# Side-chain changes in a nanobody directed at aspartate 1-decarboxylase

Target, bacterial aspartate 1-decarboxylase: MFRTMLGGKIHRATVTEADLNYVGSITVDQDLLDAAGIYPNEKVAIVNNNNGERFETYTIAGKRGSGVICLNGAAARLVQKGDIVIIMSYVQLSEPEIAAHEPKVVLVDGNNKIRDIISYEPPHTVL

Starting nanobody (VHH): EVQLVESGGGLVQAGGSLRLSCAASGRTQFIIRSGWFRQAPGKERTFVARISWSGSSTYYADSVKGRFTISRDNAKNTVYLQMNSLKPEDTAIYYCAAKVVERYGRDPIYWGQGTQVTVSS

In silico complex, binder last:
């Protein structure tokens, strides 16, 4: 049996730009993608806290350390610069894989710099 | 890449206290957990304590509970191990370790060089 589990999450990031004239995607600072365990070109779900919109697109890696969160193409109509978004990936895991699964939740500051990376703590004396 | 440097080891009498420090440099924003391990002569390296990056979650080996406290100062990128009520059996090389998120879901562990703690009776 497979279950759909959270893969990674970038929590409450600030939209830095919306670009109607680019291919449909979301450009994300690659440091944030790396911290969340999200690949470039991976499908992500996005929730806009300011307007309640929910949509899906794929990621493009942005310049490391830039803090970029740019919604491109049609997705740009669903956000404004300054909106707060949650970016999530989901993975399908078999039941044996779930026990070892450590989803990453990336908390960011107002400049989209990494403030903390929350991971599930393994039981016992493993780091 | 992350580099870890321990300090604060030394010789102390039983019942005494020491505070170990582990200063981290490099890509420290990617650290998710830090911890301390120790290795007594002729023994394998064993777990002592760990702390999440935020400091909200700690775990200790049974042999040190109530005597050792792990803490973190994120402004200094430094993890501490406060060791109280030290016993001769705490004598070991103490290693700092950090689990670091890296590209493509790889989470390697980085190790410091170790610092000697010797507890005399």
């Amino acid at each position: 049996m497979f279950r759909t589990m959270l893969g990674g999450k970038i929590h409450r990031a600030t939209v830095t730009e919306a670009d109607l004239n680019y291919v449909g995607s979301i450009t994300v600072d690659q440091d944030l993608l790396d911290a969340a365990g999200i690949y470039p070109n991976e499908k992500v779900a996005i929730v806009n806290n300011n307007n309640g919109e929910r949509f899906e697109t794929y990621t493009i890696a942005g310049k490391r350390g830039s803090g970029v969160i740019c919604l491109n193409g049609a997705a740009a109509r669903l956000v404004q610069k300054g909106d707060i978004v949650i970016i999530m990936s989901y993975v399908q895991l078999s039941e044996p894989e779930i026990a070892a699964h450590e989803p990453k939740v990336v908390l960011v500051d107002g400049n989209n710099k990494i403030r903390d990376i929350i991971s599930y703590e393994p039981p016992h004396t493993v780091l | 890449e992350v580099q870890l440097v321990e300090s604060g080891g030394g010789l102390v009498q039983a019942g005494g206290s020491l505070r170990l420090s582990c200063a981290a440099s490099g890509r420290t924003q990617f650290i998710i957990r830090s911890g301390w391990f120790r290795q007594a002569p002729g023994k394998e390296r064993t777990f002592v304590a760990r702390i999440s990056w935020s400091g909200s979650s700690t775990y200790y080996a049974d042999s040190v509970k109530g005597r050792f406290t792990i803490s973190r100062d994120n402004a200094k990128n430094t993890v501490y191990l406060q060791m109280n009520s030290l016993k001769p059996e705490d004598t070991a090389i103490y290693y700092c370790a950090a689990k670091v998120v890296e590209r493509y879901g790889r989470d390697p562990i980085y190790w410091g060089q170790g610092t000697q703690v010797t507890v005399s009776s």

The site on the target has three parts: a helical patch around Asp31, Asp34 and Ala35, a strand region including Lys104, Asp116 and Ile117, and the C-terminal tail from Glu121 to Leu127. The nanobody's CDR1 and CDR3 meet the helical patch, CDR2 reaches toward the strand and tail, and framework residues help cover the tail. Numbering is sequential along each chain and follows no antibody scheme. Residues belong to the nanobody unless identified as the target's.

All structures, and the effects of all changes, are inferred from computational prediction rather than measured. Each mutant is built on and compared with the current lead, the best design up to that point.

## Ser54Thr + Arg103Tyr

The target's complex with the Ser54Thr + Arg103Tyr mutant is likely looser than with the starting design. In CDR2, threonine packs against target Asp116, which serine only grazes. In CDR3, tyrosine keeps arginine's packing on target Asp34 and removes a positive charge near target Arg64. Both look harmless, although Arg50 loses a hydrogen bond to the backbone of target His124. The cost cannot be assigned to either change from this mutant alone.

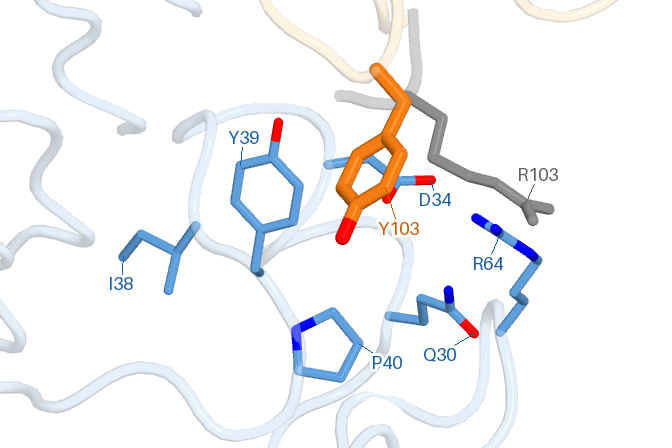
Arg103Tyr near target Asp34, Tyr39 and Arg64, with the old side chain in gray, the new one in orange and target residues in blue. Throughout, dashed lines are the polar contacts of just the one model drawn; a bond that most other predictions lack is treated as absent in the text.

## Trp53Pro

Trp53Pro seems to enhance predicted affinity, and this mutant becomes the current lead. The CDR2 tryptophan packs on target Asp116, whereas proline only skims target Arg115 and Asp116. Gln29 gains a hydrogen bond to target Asp31, while Arg27 loses its salt bridge there and Arg33 and Arg50 each lose a hydrogen bond to the target backbone. These contacts do not explain the gain, but proline may hold the loop in a favorable shape.

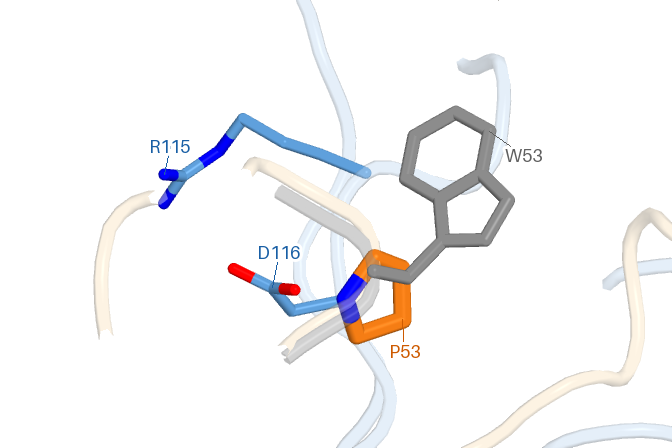
Trp53Pro beside target Arg115 and Asp116, with the old binder superposed on the new pose.

## Arg50Lys + Lys99Met

The Arg50Lys + Lys99Met mutant's affinity probably sinks far below that of the current lead. Lys50 in CDR2 preserves the salt bridge to target Glu121 and the hydrogen bond to the backbone of target Val126, but loses arginine's contacts with target Pro122 and Pro123. Met99 in CDR3 packs on target Leu127 as lysine does. It lacks the charge and hydrogen-bond donor that may suit the target's acidic chain end, although the two changes cannot be separated here.

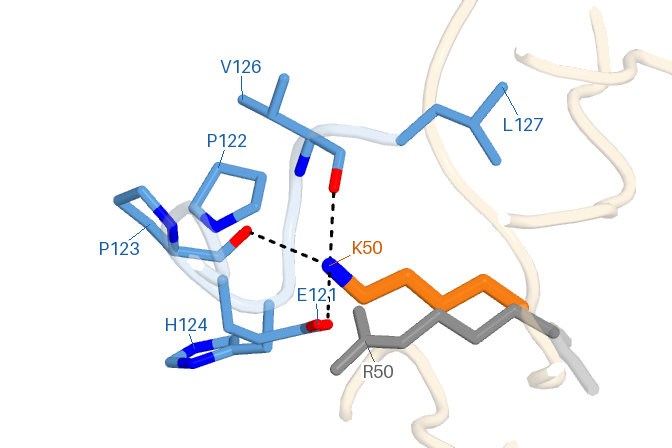
Arg50Lys among target tail residues, including Glu121, His124 and Val126.

## Arg50Ile

With Arg50Ile, the complex is likely about as tight as with the current lead, which stays in place. Isoleucine gives up the salt bridge and backbone hydrogen bonds and simply packs on target Val126. Arg33 and Lys99 now both pair with target Glu121, and Lys99 gains a hydrogen bond to the backbone of target Leu127. Neighboring positive charges can apparently stand in for Arg50, which casts suspicion on Lys99Met in the preceding mutant without proving it responsible.

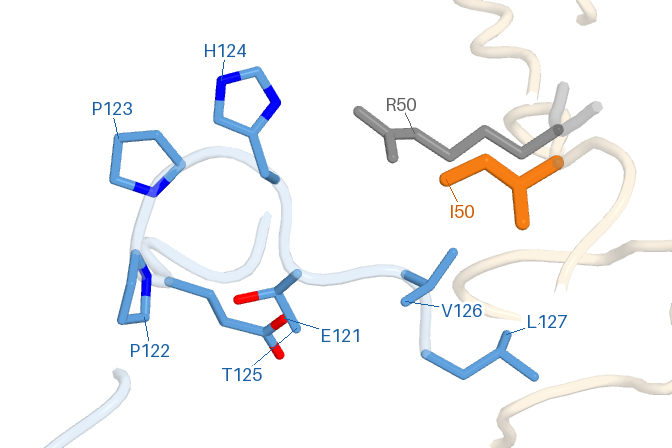
Arg50Ile beside the target tail from Glu121 to Leu127.

## Arg103Gly

Arg103Gly seems to leave predicted affinity intact and is not carried forward. In the current lead, this arginine packs on target Asp34 and Tyr39 and forms a salt bridge with the former. Glycine retains almost none of this. Among other shifts, Tyr104 gains packing on target Pro40 and Arg27 regains its salt bridge to target Asp31, which may offset the loss.

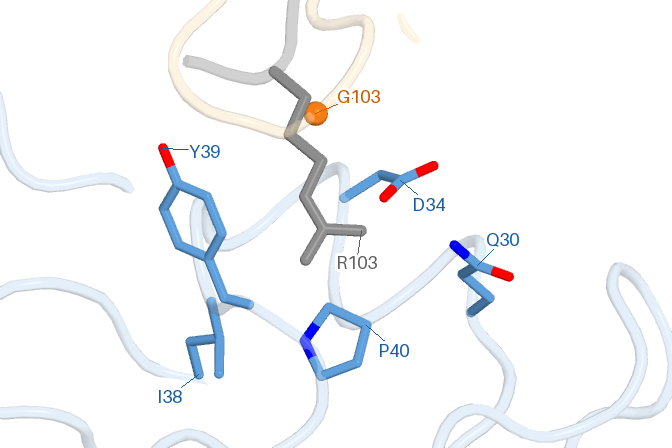
Arg103Gly near target Asp34, Tyr39 and Pro40.

## Ser52His

The Ser52His mutant's affinity probably falls below that of the current lead. Serine at this CDR2 position makes only marginal contact with target Asp116, and histidine adds an equally faint one with target Ile117. However, nearby Ser54 loses a hydrogen bond to target Asp116, suggesting that the ring disturbs the loop's fit against the strand.

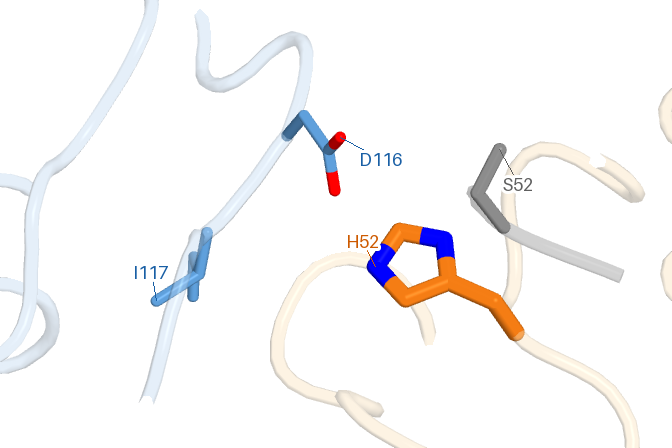
Ser52His beside target Asp116 and Ile117.

## Ser54Thr

The complex bearing Ser54Thr alone is likely looser than that of the current lead. In the lead, Ser54 hydrogen-bonds to target Asp116 through both its side chain and its backbone. Threonine keeps a hydroxyl, yet hardly reaches the aspartate. Its extra methyl group may prevent the close approach that these bonds require, and it could also have contributed to the first mutant's decline.

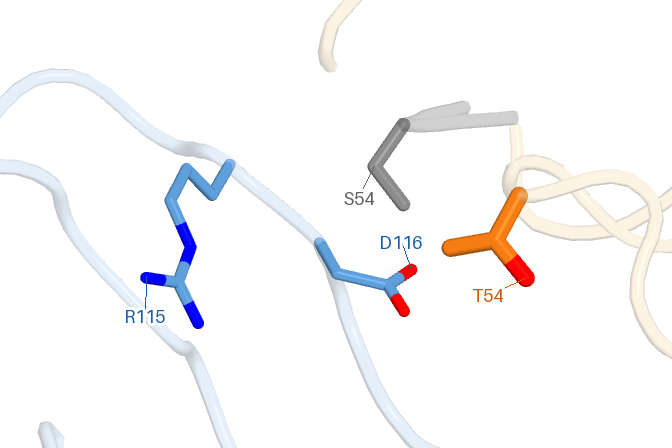
Ser54Thr beside target Arg115 and Asp116.

## Phe30Tyr

Phe30Tyr seems to diminish predicted affinity sharply. This CDR1 phenylalanine rests against target Asp31, Asp34, Ala35 and Ile114, spanning the helical patch and an adjoining loop. The mutant cannot be placed reliably on the target, so its contacts are unknown. The added hydroxyl plausibly finds too little room, or no suitable partner.

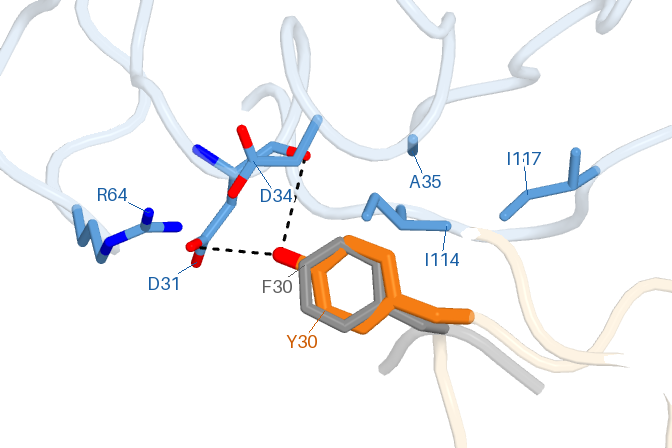
Phe30Tyr at the site formed by target Asp31, Asp34, Ala35 and Ile114.

## Phe30Trp

The Phe30Trp mutant's affinity probably drops well below that of the current lead. Tryptophan offers more aromatic surface to target Ala35 and Ile114, but again no dependable binding arrangement emerges. Both replacements are larger than phenylalanine and add a polar group, which suggests a snug space suited to a plain phenyl ring.

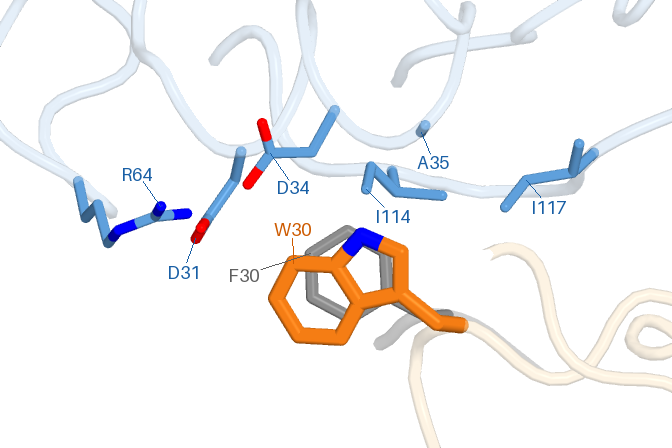
Phe30Trp near target Asp31, Asp34, Ala35 and Ile114.

## Val101Pro

With Val101Pro, the complex is likely much looser than with the current lead. Valine in CDR3 packs on target Ala35 and Lys104, between the helical patch and the strands. The mutant's orientation on the target is too uncertain to interpret. Because proline is similar in size, its restricted backbone and missing amide hydrogen are plausible causes.

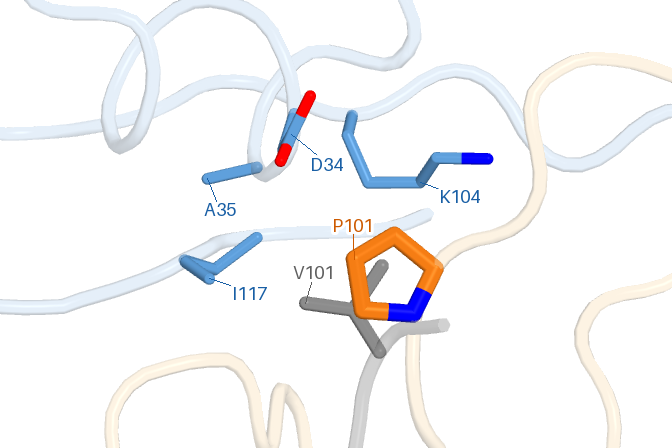
Val101Pro near target Ala35, Lys104 and Ile117.

## Ser54Lys + Arg103His

Ser54Lys + Arg103His seems to weaken predicted binding greatly. Lys54 trades serine's hydrogen bonds for packing on target Asp116 and brings a positive charge close to target Arg115. His103 loses the contacts with target Asp34 and Tyr39 and merely brushes target Arg64. Since glycine is tolerated at position 103, lysine is the likelier cause, though histidine may add its own cost.

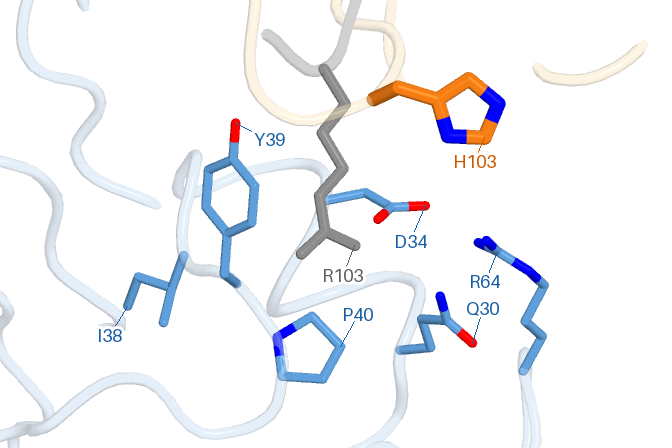
Arg103His near target Asp34, Tyr39 and Arg64.

## Arg103Met

The Arg103Met mutant's affinity probably slips below that of the current lead. Methionine packs on target Asp34, Gly37 and Tyr39 but cannot form the salt bridge. That loss is an incomplete explanation, because glycine lacks the bridge too. A long nonpolar chain against the aspartate may be less favorable than leaving it open to water.

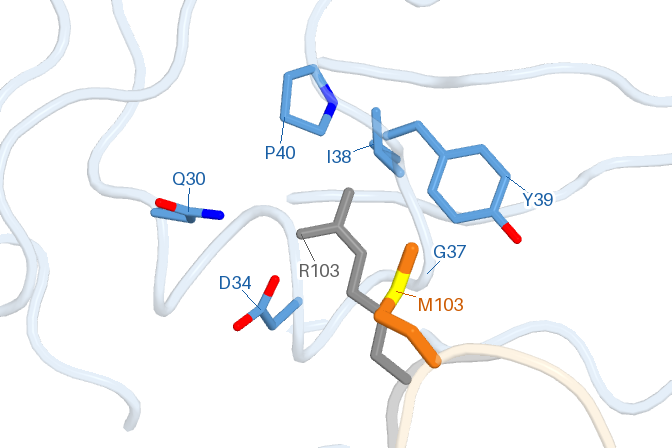
Arg103Met beside target Asp34, Gly37 and Tyr39.

## Ser52Asn

The complex bearing Ser52Asn is likely tighter than that of the current lead, and this mutant takes its place, retaining Pro53. Asparagine, like serine, lies at the edge of contact with target Asp116, and no other interaction changes. The contacts therefore offer no explanation. A compact amide may support the CDR2 turn in a way that histidine's ring does not.

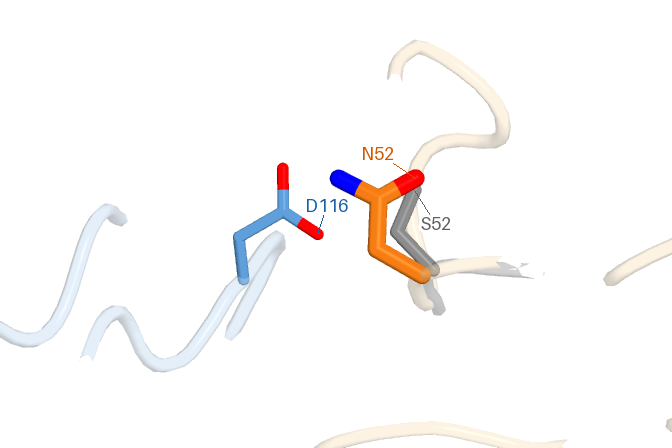
Ser52Asn beside target Asp116.

## Ile31Phe + Arg33Val

Ile31Phe + Arg33Val seems to raise predicted affinity, and both CDR1 changes join Asn52 and Pro53 in the current lead. Phe31, like isoleucine, only grazes target Ile117. Val33 keeps the packing on target Leu127 but loses arginine's hydrogen bond to that residue's backbone and its contact with target Pro122. Lys99 now bonds to the same backbone, while Arg50 loses its contacts with target Pro122 and Pro123. Valine may suit the leucine and relieve crowding of positive charges, but neither change can be credited alone.

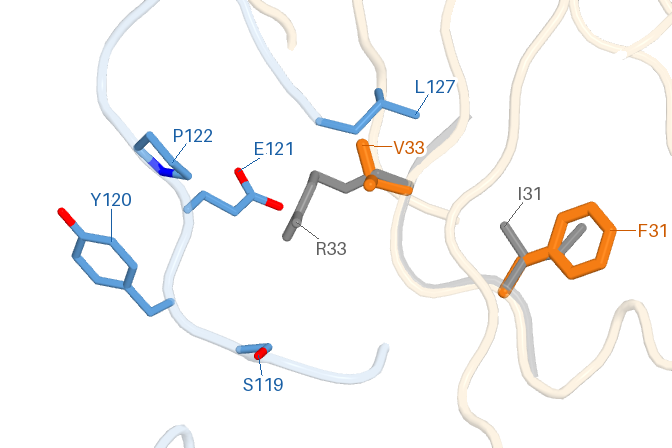
Arg33Val and Ile31Phe, with target Ser119 to Pro122 and Leu127.

## Ser54Gly

The Ser54Gly mutant's affinity probably lies far below that of the current lead. Both the side-chain and backbone hydrogen bonds to target Asp116 disappear, leaving only faint contact with it and target Arg115. Glycine removes the hydroxyl and may also loosen the loop. Together with the threonine and lysine mutants, this suggests that serine's small size and hydroxyl are both needed.

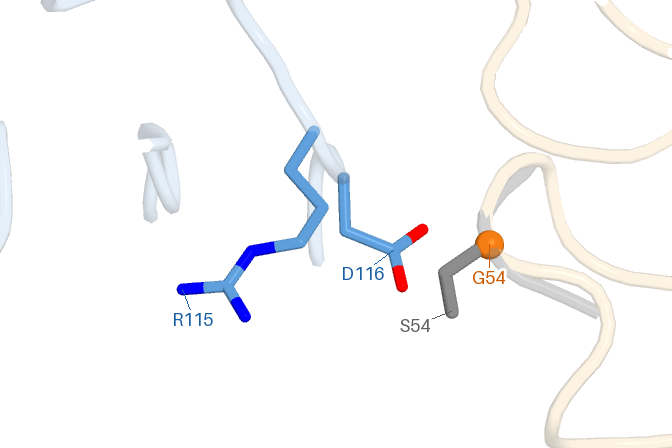
Ser54Gly beside target Arg115 and Asp116.

## Gln29Met + Ala97Trp

With Gln29Met + Ala97Trp, the complex is likely much looser than with the current lead, and no trustworthy pose is obtained. Methionine in CDR1 cannot replace glutamine's hydrogen bond to target Asp31. At the base of CDR3, alanine sits just within reach of target Leu127, where tryptophan could crowd the tail. Either change may be responsible, although the Arg103Gly mutant loses the same hydrogen bond without a predicted penalty.

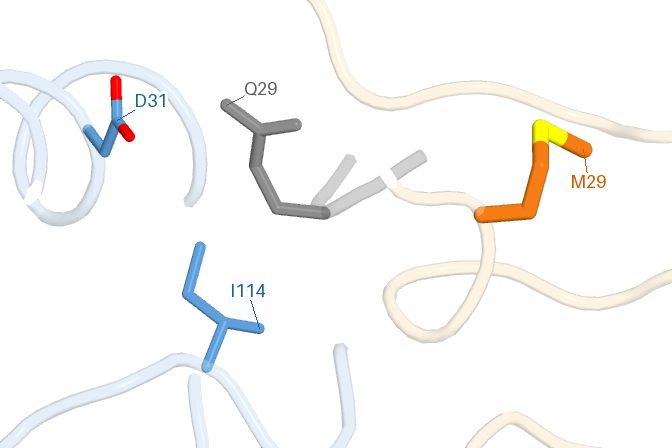
Gln29Met near target Asp31 and Ile114, with the mutant superposed on the earlier design's pose.

## The resulting design

The best design carries Ile31Phe + Arg33Val + Ser52Asn + Trp53Pro. It is predicted to bind far better than the starting nanobody, with a confidently modelled interface.

Final sequence: EVQLVESGGGLVQAGGSLRLSCAASGRTQFFIVSGWFRQAPGKERTFVARINPSGSSTYYADSVKGRFTISRDNAKNTVYLQMNSLKPEDTAIYYCAAKVVERYGRDPIYWGQGTQVTVSS

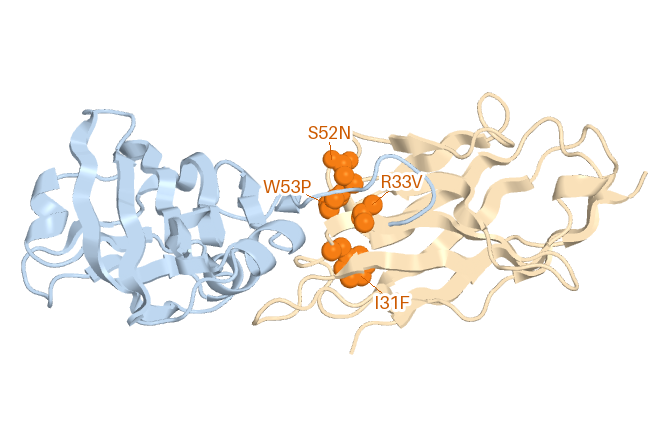
The whole final complex, with the target in pale blue, the binder in pale orange and side chains that differ from the start as orange spheres.

## What the target wants from a binder

At the helical patch, the predictions favor phenylalanine at position 30 against target Ala35 and Ile114, with valine at 101 alongside it. Larger aromatics at 30 and proline at 101 should be avoided. Position 103 accepts either arginine, paired with target Asp34, or glycine, while methionine fares worse.

At the strand, they favor serine at 54 to hydrogen-bond with target Asp116, over threonine, glycine or, less certainly, lysine. Asparagine at 52 and proline at 53 are preferred despite making little contact, probably because they shape the loop. Histidine at 52 is disfavored.

At the tail, the favored design surrounds target Leu127 with nonpolar packing from Val33, which is tested only together with Phe31, and from Phe37 and Ile109. Lys99 hydrogen-bonds to that leucine's backbone and appears worth keeping. A positive charge near target Glu121 also appears useful, though it need not come from Arg50. Throughout the site, the predictions favor side chains that fit closely and preserve these contacts, and added bulk at positions already touching the target is generally best avoided.